User: The target is a LytR/AlgR family response regulator transcription factor from Eubacteriales.

Target sequence: MIEIAVCDDDKFTVNYIVNTLTHISKKNNLYINIHTFTSGMEFISNYNPSKSYDIIFLDILLDSLNGIDIAKHIRENNDITKIIFISSSSEYILDGYDVEASNYLIKPLDYEKLNKVFIKAIKSLYNTNSKLLKINQGSKTITLPLSKVLYFEVYNRKVIAILDNSTIEFYSRLSDIEVLISNYNFVRCHRSYLVNVCKISQLSSSEITLNNFAKIPIGKKYINNVENAFFKFIDSI

Starting nanobody, numbered sequentially along its chain: QLQLVESGGGLVQAGGSMRLSCAASRNIDDYVMGWHRQAPGKQRELVAKIFRRYTDYADSVKGRFTISRDNTKNTVYLQMNSLKVEDTAVYYCAAVEGLEGPKYWGQGTQVTVSS

Folding the sequences together gives this model.
């Protein structure tokens, strides 16, 4: 689930962004949850740095607060949320760079501008390379944000992606998924399991405990790979 | 909660050796343990880390410092050889089980290297 905030004191702009992002998400099979705010004070009063958004669409000229100042507050709390500014003017582009904004949109907004920026933000959400896994299943494409996946498992000739609040199944081989996402901190821990190293809360000699308390077995031939991946991931201890 | 207590710091002459200890309140086998240091006016920096048989070191101490552990004593050690004045700092023991879990710190021990 991609958590998105939209903050703009113009209700028509908020509605346009929500409707457009919803359409883009359906077309690309993205699972999004959109939170709307019509004032900077409403946004700040609901802001929780320990439960940050993935993407924020933020108007710069708000009635009560400057959007640049809100972004500075977010960054002061070590929040790496992707921020996309919206403005009627190019005047604040350098200020947007200073708060490490992902993009800067000049009004008027349209589908193509929002689609380009939104998809780019999703790609950059997970690092310099795409963290989106695209899966074609007949006439539709499933797009998975890898940072939301806890693990993949094989069951009944399908791969099942386990997320915090949902599961997504598709036809594939686990080895093919492993190769596709080899640069995104996933490790094969069992012939039937591929685990997001970022989601490990405890690593014992025989099993992995994930942040959702799921327990995943470690096959004997995989233990060294799991330990090495975990140790390298905790580089910033 | 995991508690960490450092010991072994003090004054040492340049070129000398010193061993720091970090005693943990429970078994450490499932923790990534590390030593950090903070010199006056500088940011805290990772010196060394250990997870089971895996070790890694900051470039500035590589070849001079050795991190090790004794699981039966729930203790992590930092052997510091060929000490330099620039190694003067407060040294802190740290532990984590995973990225999103709590990070535990000791209170620190002062190491002073005199010329």
């Amino acid at each position: 689930m991609i958590e998105i905030a939209v903050c703009d004191d113009d209700k028509f702009t908020v509605n346009y962004i929500v409707n457009t992002l919803t359409h883009i998400s359906k077309k690309n099979n993205l699972y999004i949850n959109i939170h709307t705010f019509t004032s900077g004070m409403e946004f700040i009063s609901n802001y929780n740095p320990s439960k940050s958004y993935d993407i924020i669409f933020l108007d710069i000229l708000l009635d009560s607060l400057n959007g640049i100042d809100i972004a500075k507050h977010i960054r002061e709390n070590n929040d790496i949320t992707k921020i996309i500014f919206i403005s009627s003017s190019s005047e604040y582009i350098l200020d947007g760079y200073d708060v490490e904004a992902s993009n800067y949109l000049i009004k008027p907004l349209d589908y193509e501008k929002l689609n380009k920026v939104f998809i780019k933000a999703i790609k950059s959400l997970y690092n310099t390379n795409s963290k989106l896994l695209k899966i074609n299943q007949g006439s539709k494409t499933i797009t998975l944000p890898l940072s939301k996946v806890l693990y993949f498992e094989v069951y009944n000739r399908k791969v099942i992606a386990i997320l915090d609040n949902s599961t997504i199944e598709f036809y594939s081989r686990l080895s093919d998924i492993e190769v596709l996402i080899s640069n995104y901190n996933f490790v094969r821990c069992h012939r039937s399991y591929l685990v997001n190293v970022c989601k490990i809360s405890q690593l014992s000699s025989s099993e992995i405990t994930l942040n959702n308390f799921a327990k995943i077995p470690i096959g004997k031939k995989y233990i060294n790979n799991v330990e090495n991946a975990f140790f390298k991931f905790i580089d910033s201890i | 909660q995991l508690q960490l207590v450092e010991s072994g710091g003090g004054l040492v002459q340049a070129g000398g050796s010193m061993r720091l200890s970090c005693a943990a309140s429970r078994n450490i086998d499932d923790y990534v343990m590390g030593w950090h240091r903070q010199a006056p006016g500088k940011q805290r920096e990772l010196v060394a880390k250990i997870f089971r048989r895996y070790t890694d070191y900051a470039d500035s101490v590589k070849g001079r410092f050795t991190i090790s552990r004794d699981n039966t004593k729930n203790t992590v050690y930092l052997q510091m050889n060929s000490l330099k004045v620039e190694d003067t700092a407060v040294y802190y023991c740290a532990a984590v089980e995973g990225l999103e879990g709590p990070k535990y710190w000791g209170q620190g021990t002062q190491v002073t290297v005199s010329s």

Model: All structures and binding outcomes discussed here are computed predictions, and none is a laboratory measurement.

User: What does D30→S + F51→S do, in the nanobody's CDR1 and CDR2?

Model: This mutant ranks far lower than the starting design, which remains the parent sequence. Originally, D30 hydrogen-bonds to target Q202, and F51 rests against target L203, E227, F230 and F231. With the serines, no reliable binding arrangement emerges. Removing a large ring from a mostly hydrophobic patch is a plausible cause, but the two effects cannot be separated.

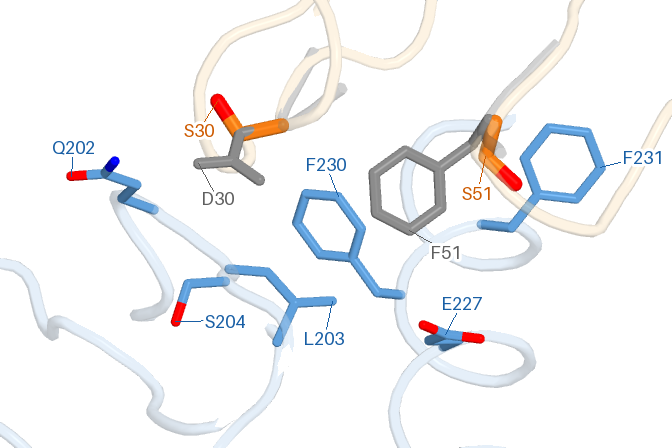
D30→S + F51→S overlaid on the parent's pose, with old side chains gray, new ones orange, and target residues, including Q202, L203, F230 and F231, blue. Only one of the repeated predictions is pictured each time, with dashes for its possible hydrogen bonds; the text follows the consensus of the predictions, so the two can differ.

User: What about R52→N + E100→T, in CDR2 and CDR3?

Model: The predicted effect is strongly negative, so neither mutation is kept. In the parent sequence, R52 forms a salt bridge with target E227 and a hydrogen bond to the L203 backbone, while E100 pairs with target K199 and hydrogen-bonds to N211. The mutant cannot be placed with confidence, perhaps because its shorter, neutral side chains give up both charge pairs.

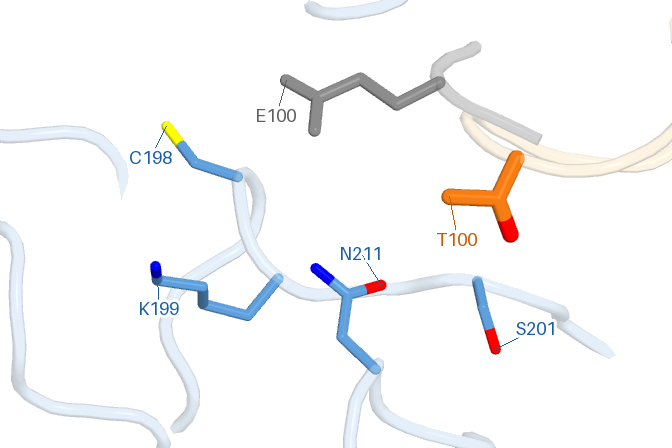
E100→T beside target C198, K199, S201 and N211.

User: How does G34→A + R52→K fare?

Model: It also ranks far lower and is dropped. G34 in CDR1 only grazes target I237, whereas R52 holds target E227 and L203. The mutant's placement is uncertain. Lysine preserves the charge but may miss arginine's hydrogen-bonding geometry, or alanine may crowd a spot suited to glycine.

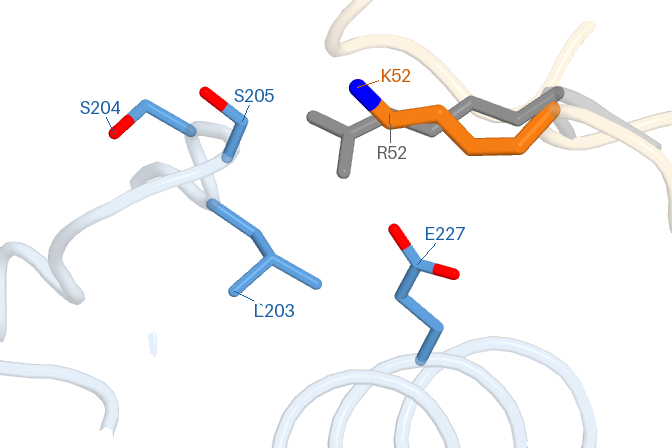
R52→K overlaid on the parent's pose, near target L203, S204, S205 and E227.

User: And M33→W alone, in CDR1?

Model: The modelled interaction gets weaker, so methionine stays. Either side chain merely brushes target I237, but in the mutant the neighboring binder residue V32 loses its contact with target F231. The bulky indole may shift the loop while adding no useful packing of its own.

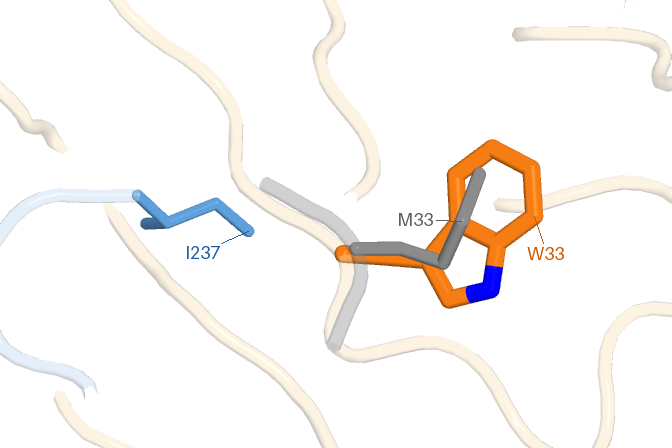
M33→W with target I237.

User: What happens with F51→V + D56→K, both in CDR2?

Model: The mutant ranks far below the parent sequence and is set aside. F51 and D56 both lie against target F231, with F51 also reaching L203, E227 and F230. No dependable complex is predicted after the change. Valine is probably too small to cover that patch, though the charge reversal at binder position 56 could also contribute.

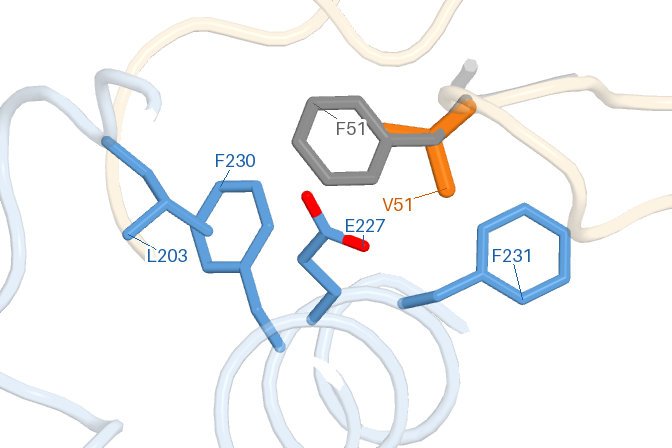
F51→V overlaid on the parent's pose, with target L203, E227, F230 and F231.

User: What comes of G101→T + K103→R, in CDR3?

Model: The modelled interaction gets much stronger, and this mutant becomes the parent sequence. G101 has no consistent partner, whereas T101 sits against target S201. K103 leans on target I237, while R103 lightly touches D235 instead. Binder V32 and V96 also lose their packing with I237, and framework H36 loses its hydrogen bond to that residue's backbone, so those contacts appear dispensable. Threonine may steady the loop and arginine may suit the nearby acid, but neither can be credited alone.

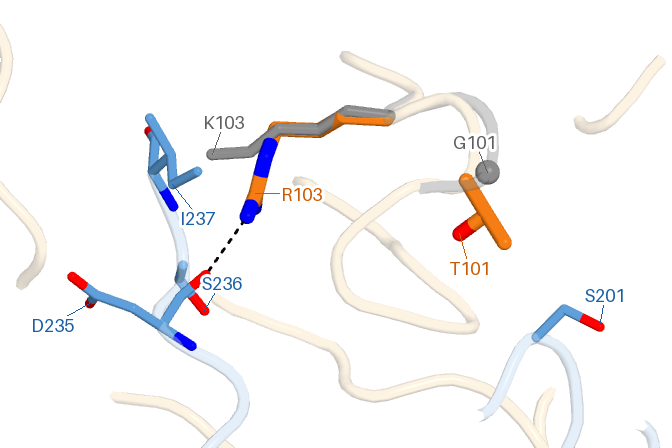
G101→T + K103→R, with the old binder overlaid on the new pose, near target S201, D235, S236 and I237.

User: How about Y54→L, in CDR2?

Model: The predicted effect is positive, and L54 is carried forward. Tyrosine hydrogen-bonds to the backbone of target N224 and contacts E227, N228 and F231. In this mutant, leucine keeps only E227 and F231, so the contacts alone don't explain the gain. A smaller hydrophobic side chain may simply fit more comfortably beside F231.

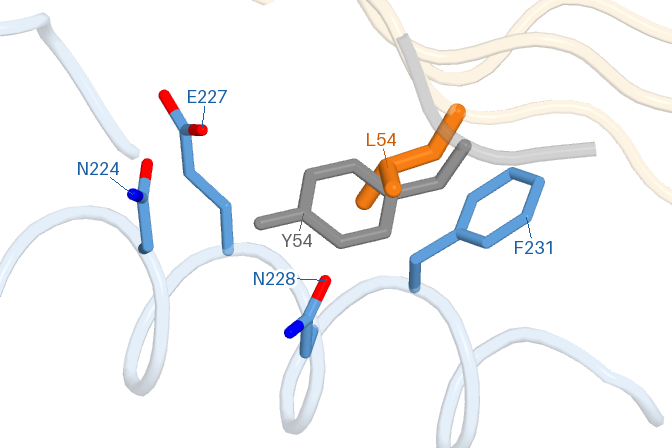
Y54→L with target N224, E227, N228 and F231.

User: What does D30→Q do?

Model: It ranks lower, so D30 is retained. In the current parent sequence, aspartate hydrogen-bonds to target Q202 and nestles against both Q202 and S204. Glutamine preserves the Q202 interactions but loses S204, suggesting that the shorter, charged side chain fits this polar spot better.

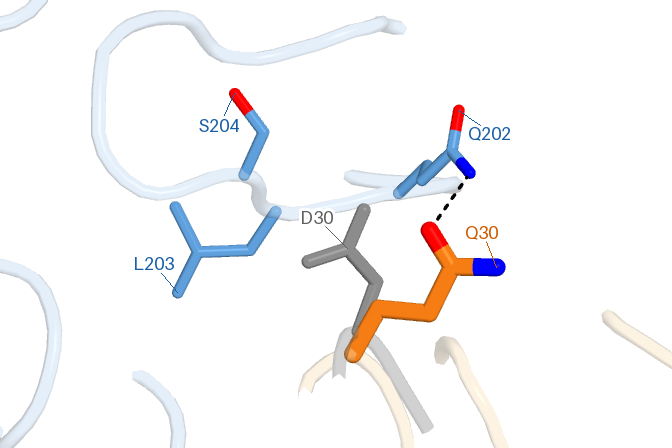
D30→Q beside target Q202, L203 and S204.

User: And G98→E, in CDR3?

Model: The modelled interaction becomes much weaker, and glycine stays. G98 skims target I200, S201, F230 and I234, while the glutamate mutant has no trustworthy pose. There may be too little room for a charged side chain, or the loop may need a backbone shape that glycine adopts easily.

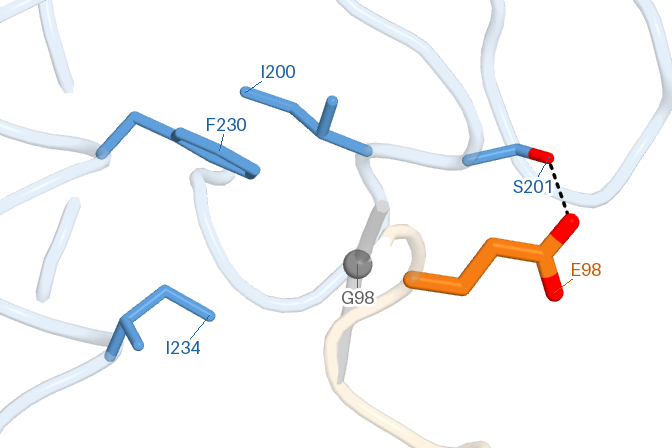
G98→E with target I200, S201, F230 and I234.

User: How does F51→L fare by itself?

Model: Its predicted effect is strongly negative, leaving the parent sequence unchanged. Phenylalanine spans target L203, E227, F230 and F231, but leucine reaches only F231. Binder D30 also loses its hydrogen bond and packing with target Q202. Hydrophobicity alone seems insufficient here, and the ring's reach may help seat the surrounding interface.

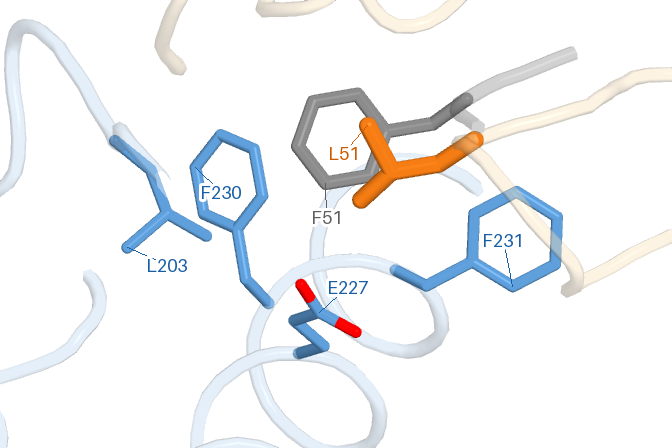
F51→L among target L203, E227, F230 and F231.

User: What about F51→M + R53→H?

Model: This CDR2 pair ranks lower and is not adopted. Methionine keeps the same target partners as phenylalanine. R53, however, hydrogen-bonds to target N224 and N228 and forms a salt bridge with E227, whereas histidine scarcely reaches N224 and E227. Losing that polar network is a likely cost, although methionine may also pack less well than the ring.

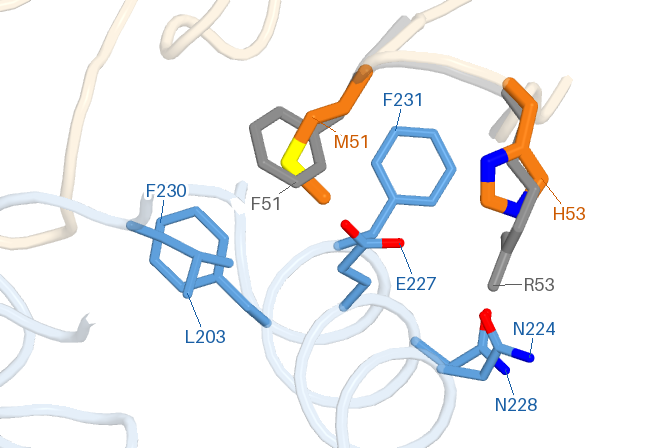
F51→M + R53→H with target L203, N224, E227, N228, F230 and F231.

User: What happens with L99→P, in CDR3?

Model: The mutant ranks higher and becomes the parent sequence. Leucine lies against target F233, while proline also meets C198 and I234. Elsewhere, binder R103 gains a salt bridge with target D235. Proline restricts the backbone, which may hold the loop in a shape that matches this surface.

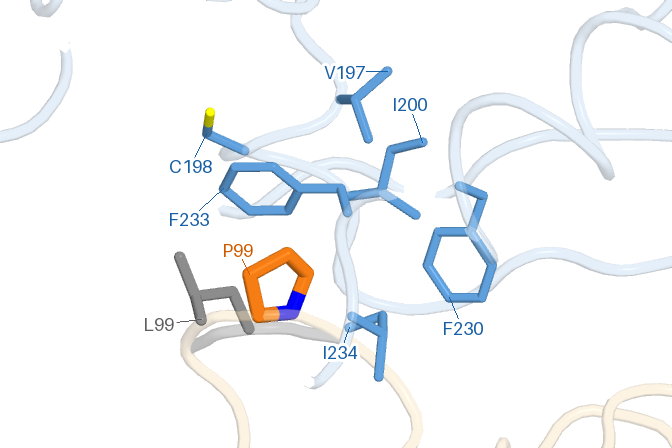
L99→P with nearby target residues, including C198, F233 and I234.

User: How does V32→F do, in CDR1?

Model: The modelled interaction gets far weaker, so valine remains. Both side chains contact target F230, F231 and I234. Although binder P99 gains contact with F230, the R53 hydrogen bond to target N228, the V96 contact with target I234 and the R103 salt bridge with target D235 all disappear. The larger ring may act as a wedge, displacing other parts of the nanobody.

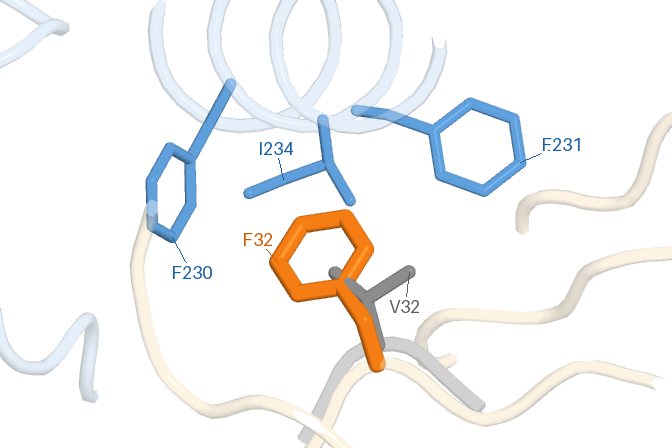
V32→F against target F230, F231 and I234.

User: And G98→K?

Model: The predicted effect is large and negative, and the mutation is discarded. Lysine presses against target S201, replacing glycine's light contacts with I200, S201, F230 and I234. Binder P99 gains target F230, but hydrogen bonds from binder D30, R53 and E100 to target Q202, N228 and N211, respectively, are lost. Since both charges fare badly at position 98, size or backbone geometry is the likelier problem.

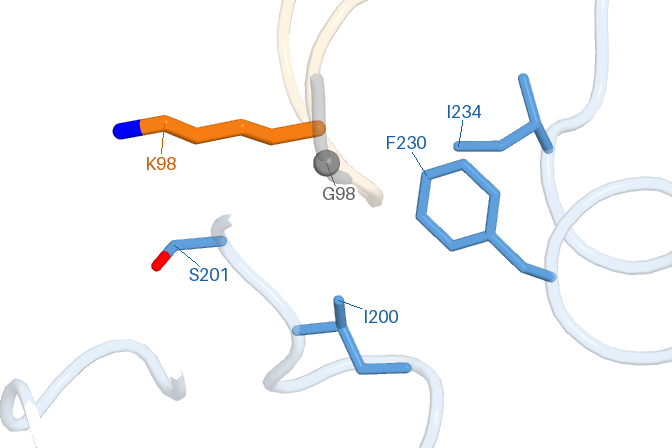
G98→K with target I200, S201, F230 and I234.

User: Which design is best overall?

Model: The one carrying Y54→L + L99→P + G101→T + K103→R. It ranks far higher than the starting nanobody, and its interface is predicted with confidence.

Final sequence: QLQLVESGGGLVQAGGSMRLSCAASRNIDDYVMGWHRQAPGKQRELVAKIFRRLTDYADSVKGRFTISRDNTKNTVYLQMNSLKVEDTAVYYCAAVEGPETPRYWGQGTQVTVSS

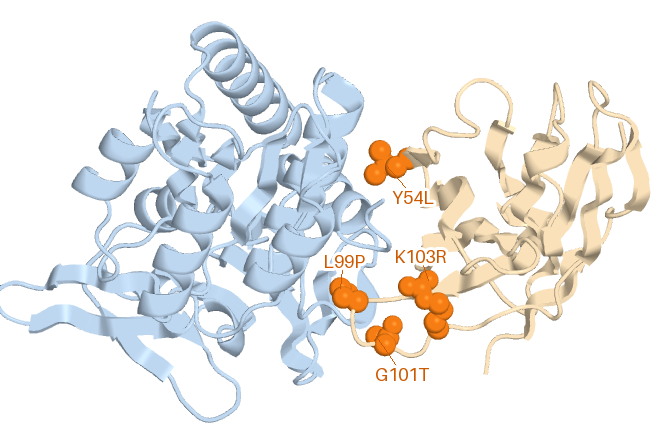
The whole final complex, with the target pale blue, the binder pale orange and the side chains that differ from the start as orange spheres.

User: What does this target want from a binder?

Model: The predictions favor closely fitted hydrophobic coverage of target L203, F230, F231, F233 and I234. On the binder, that means an aromatic ring at 51, a compact valine at 32, leucine at 54 and proline at 99.

Around that core, the favored design pairs binder R52 and R53 with target E227, E100 with target K199, and R103 with target D235. Binder D30 hydrogen-bonds to target Q202, K49 bonds to the target backbone at F231 and I234, and T101 meets target S201. The individual value of these polar residues is less certain, since only D30 is mutated alone and K49 is never varied.

The predictions disfavor small or branched replacements for binder F51, large aromatics at 32 or 33, glutamine at 30, long charged side chains in place of G98, and combinations that remove the salt bridges.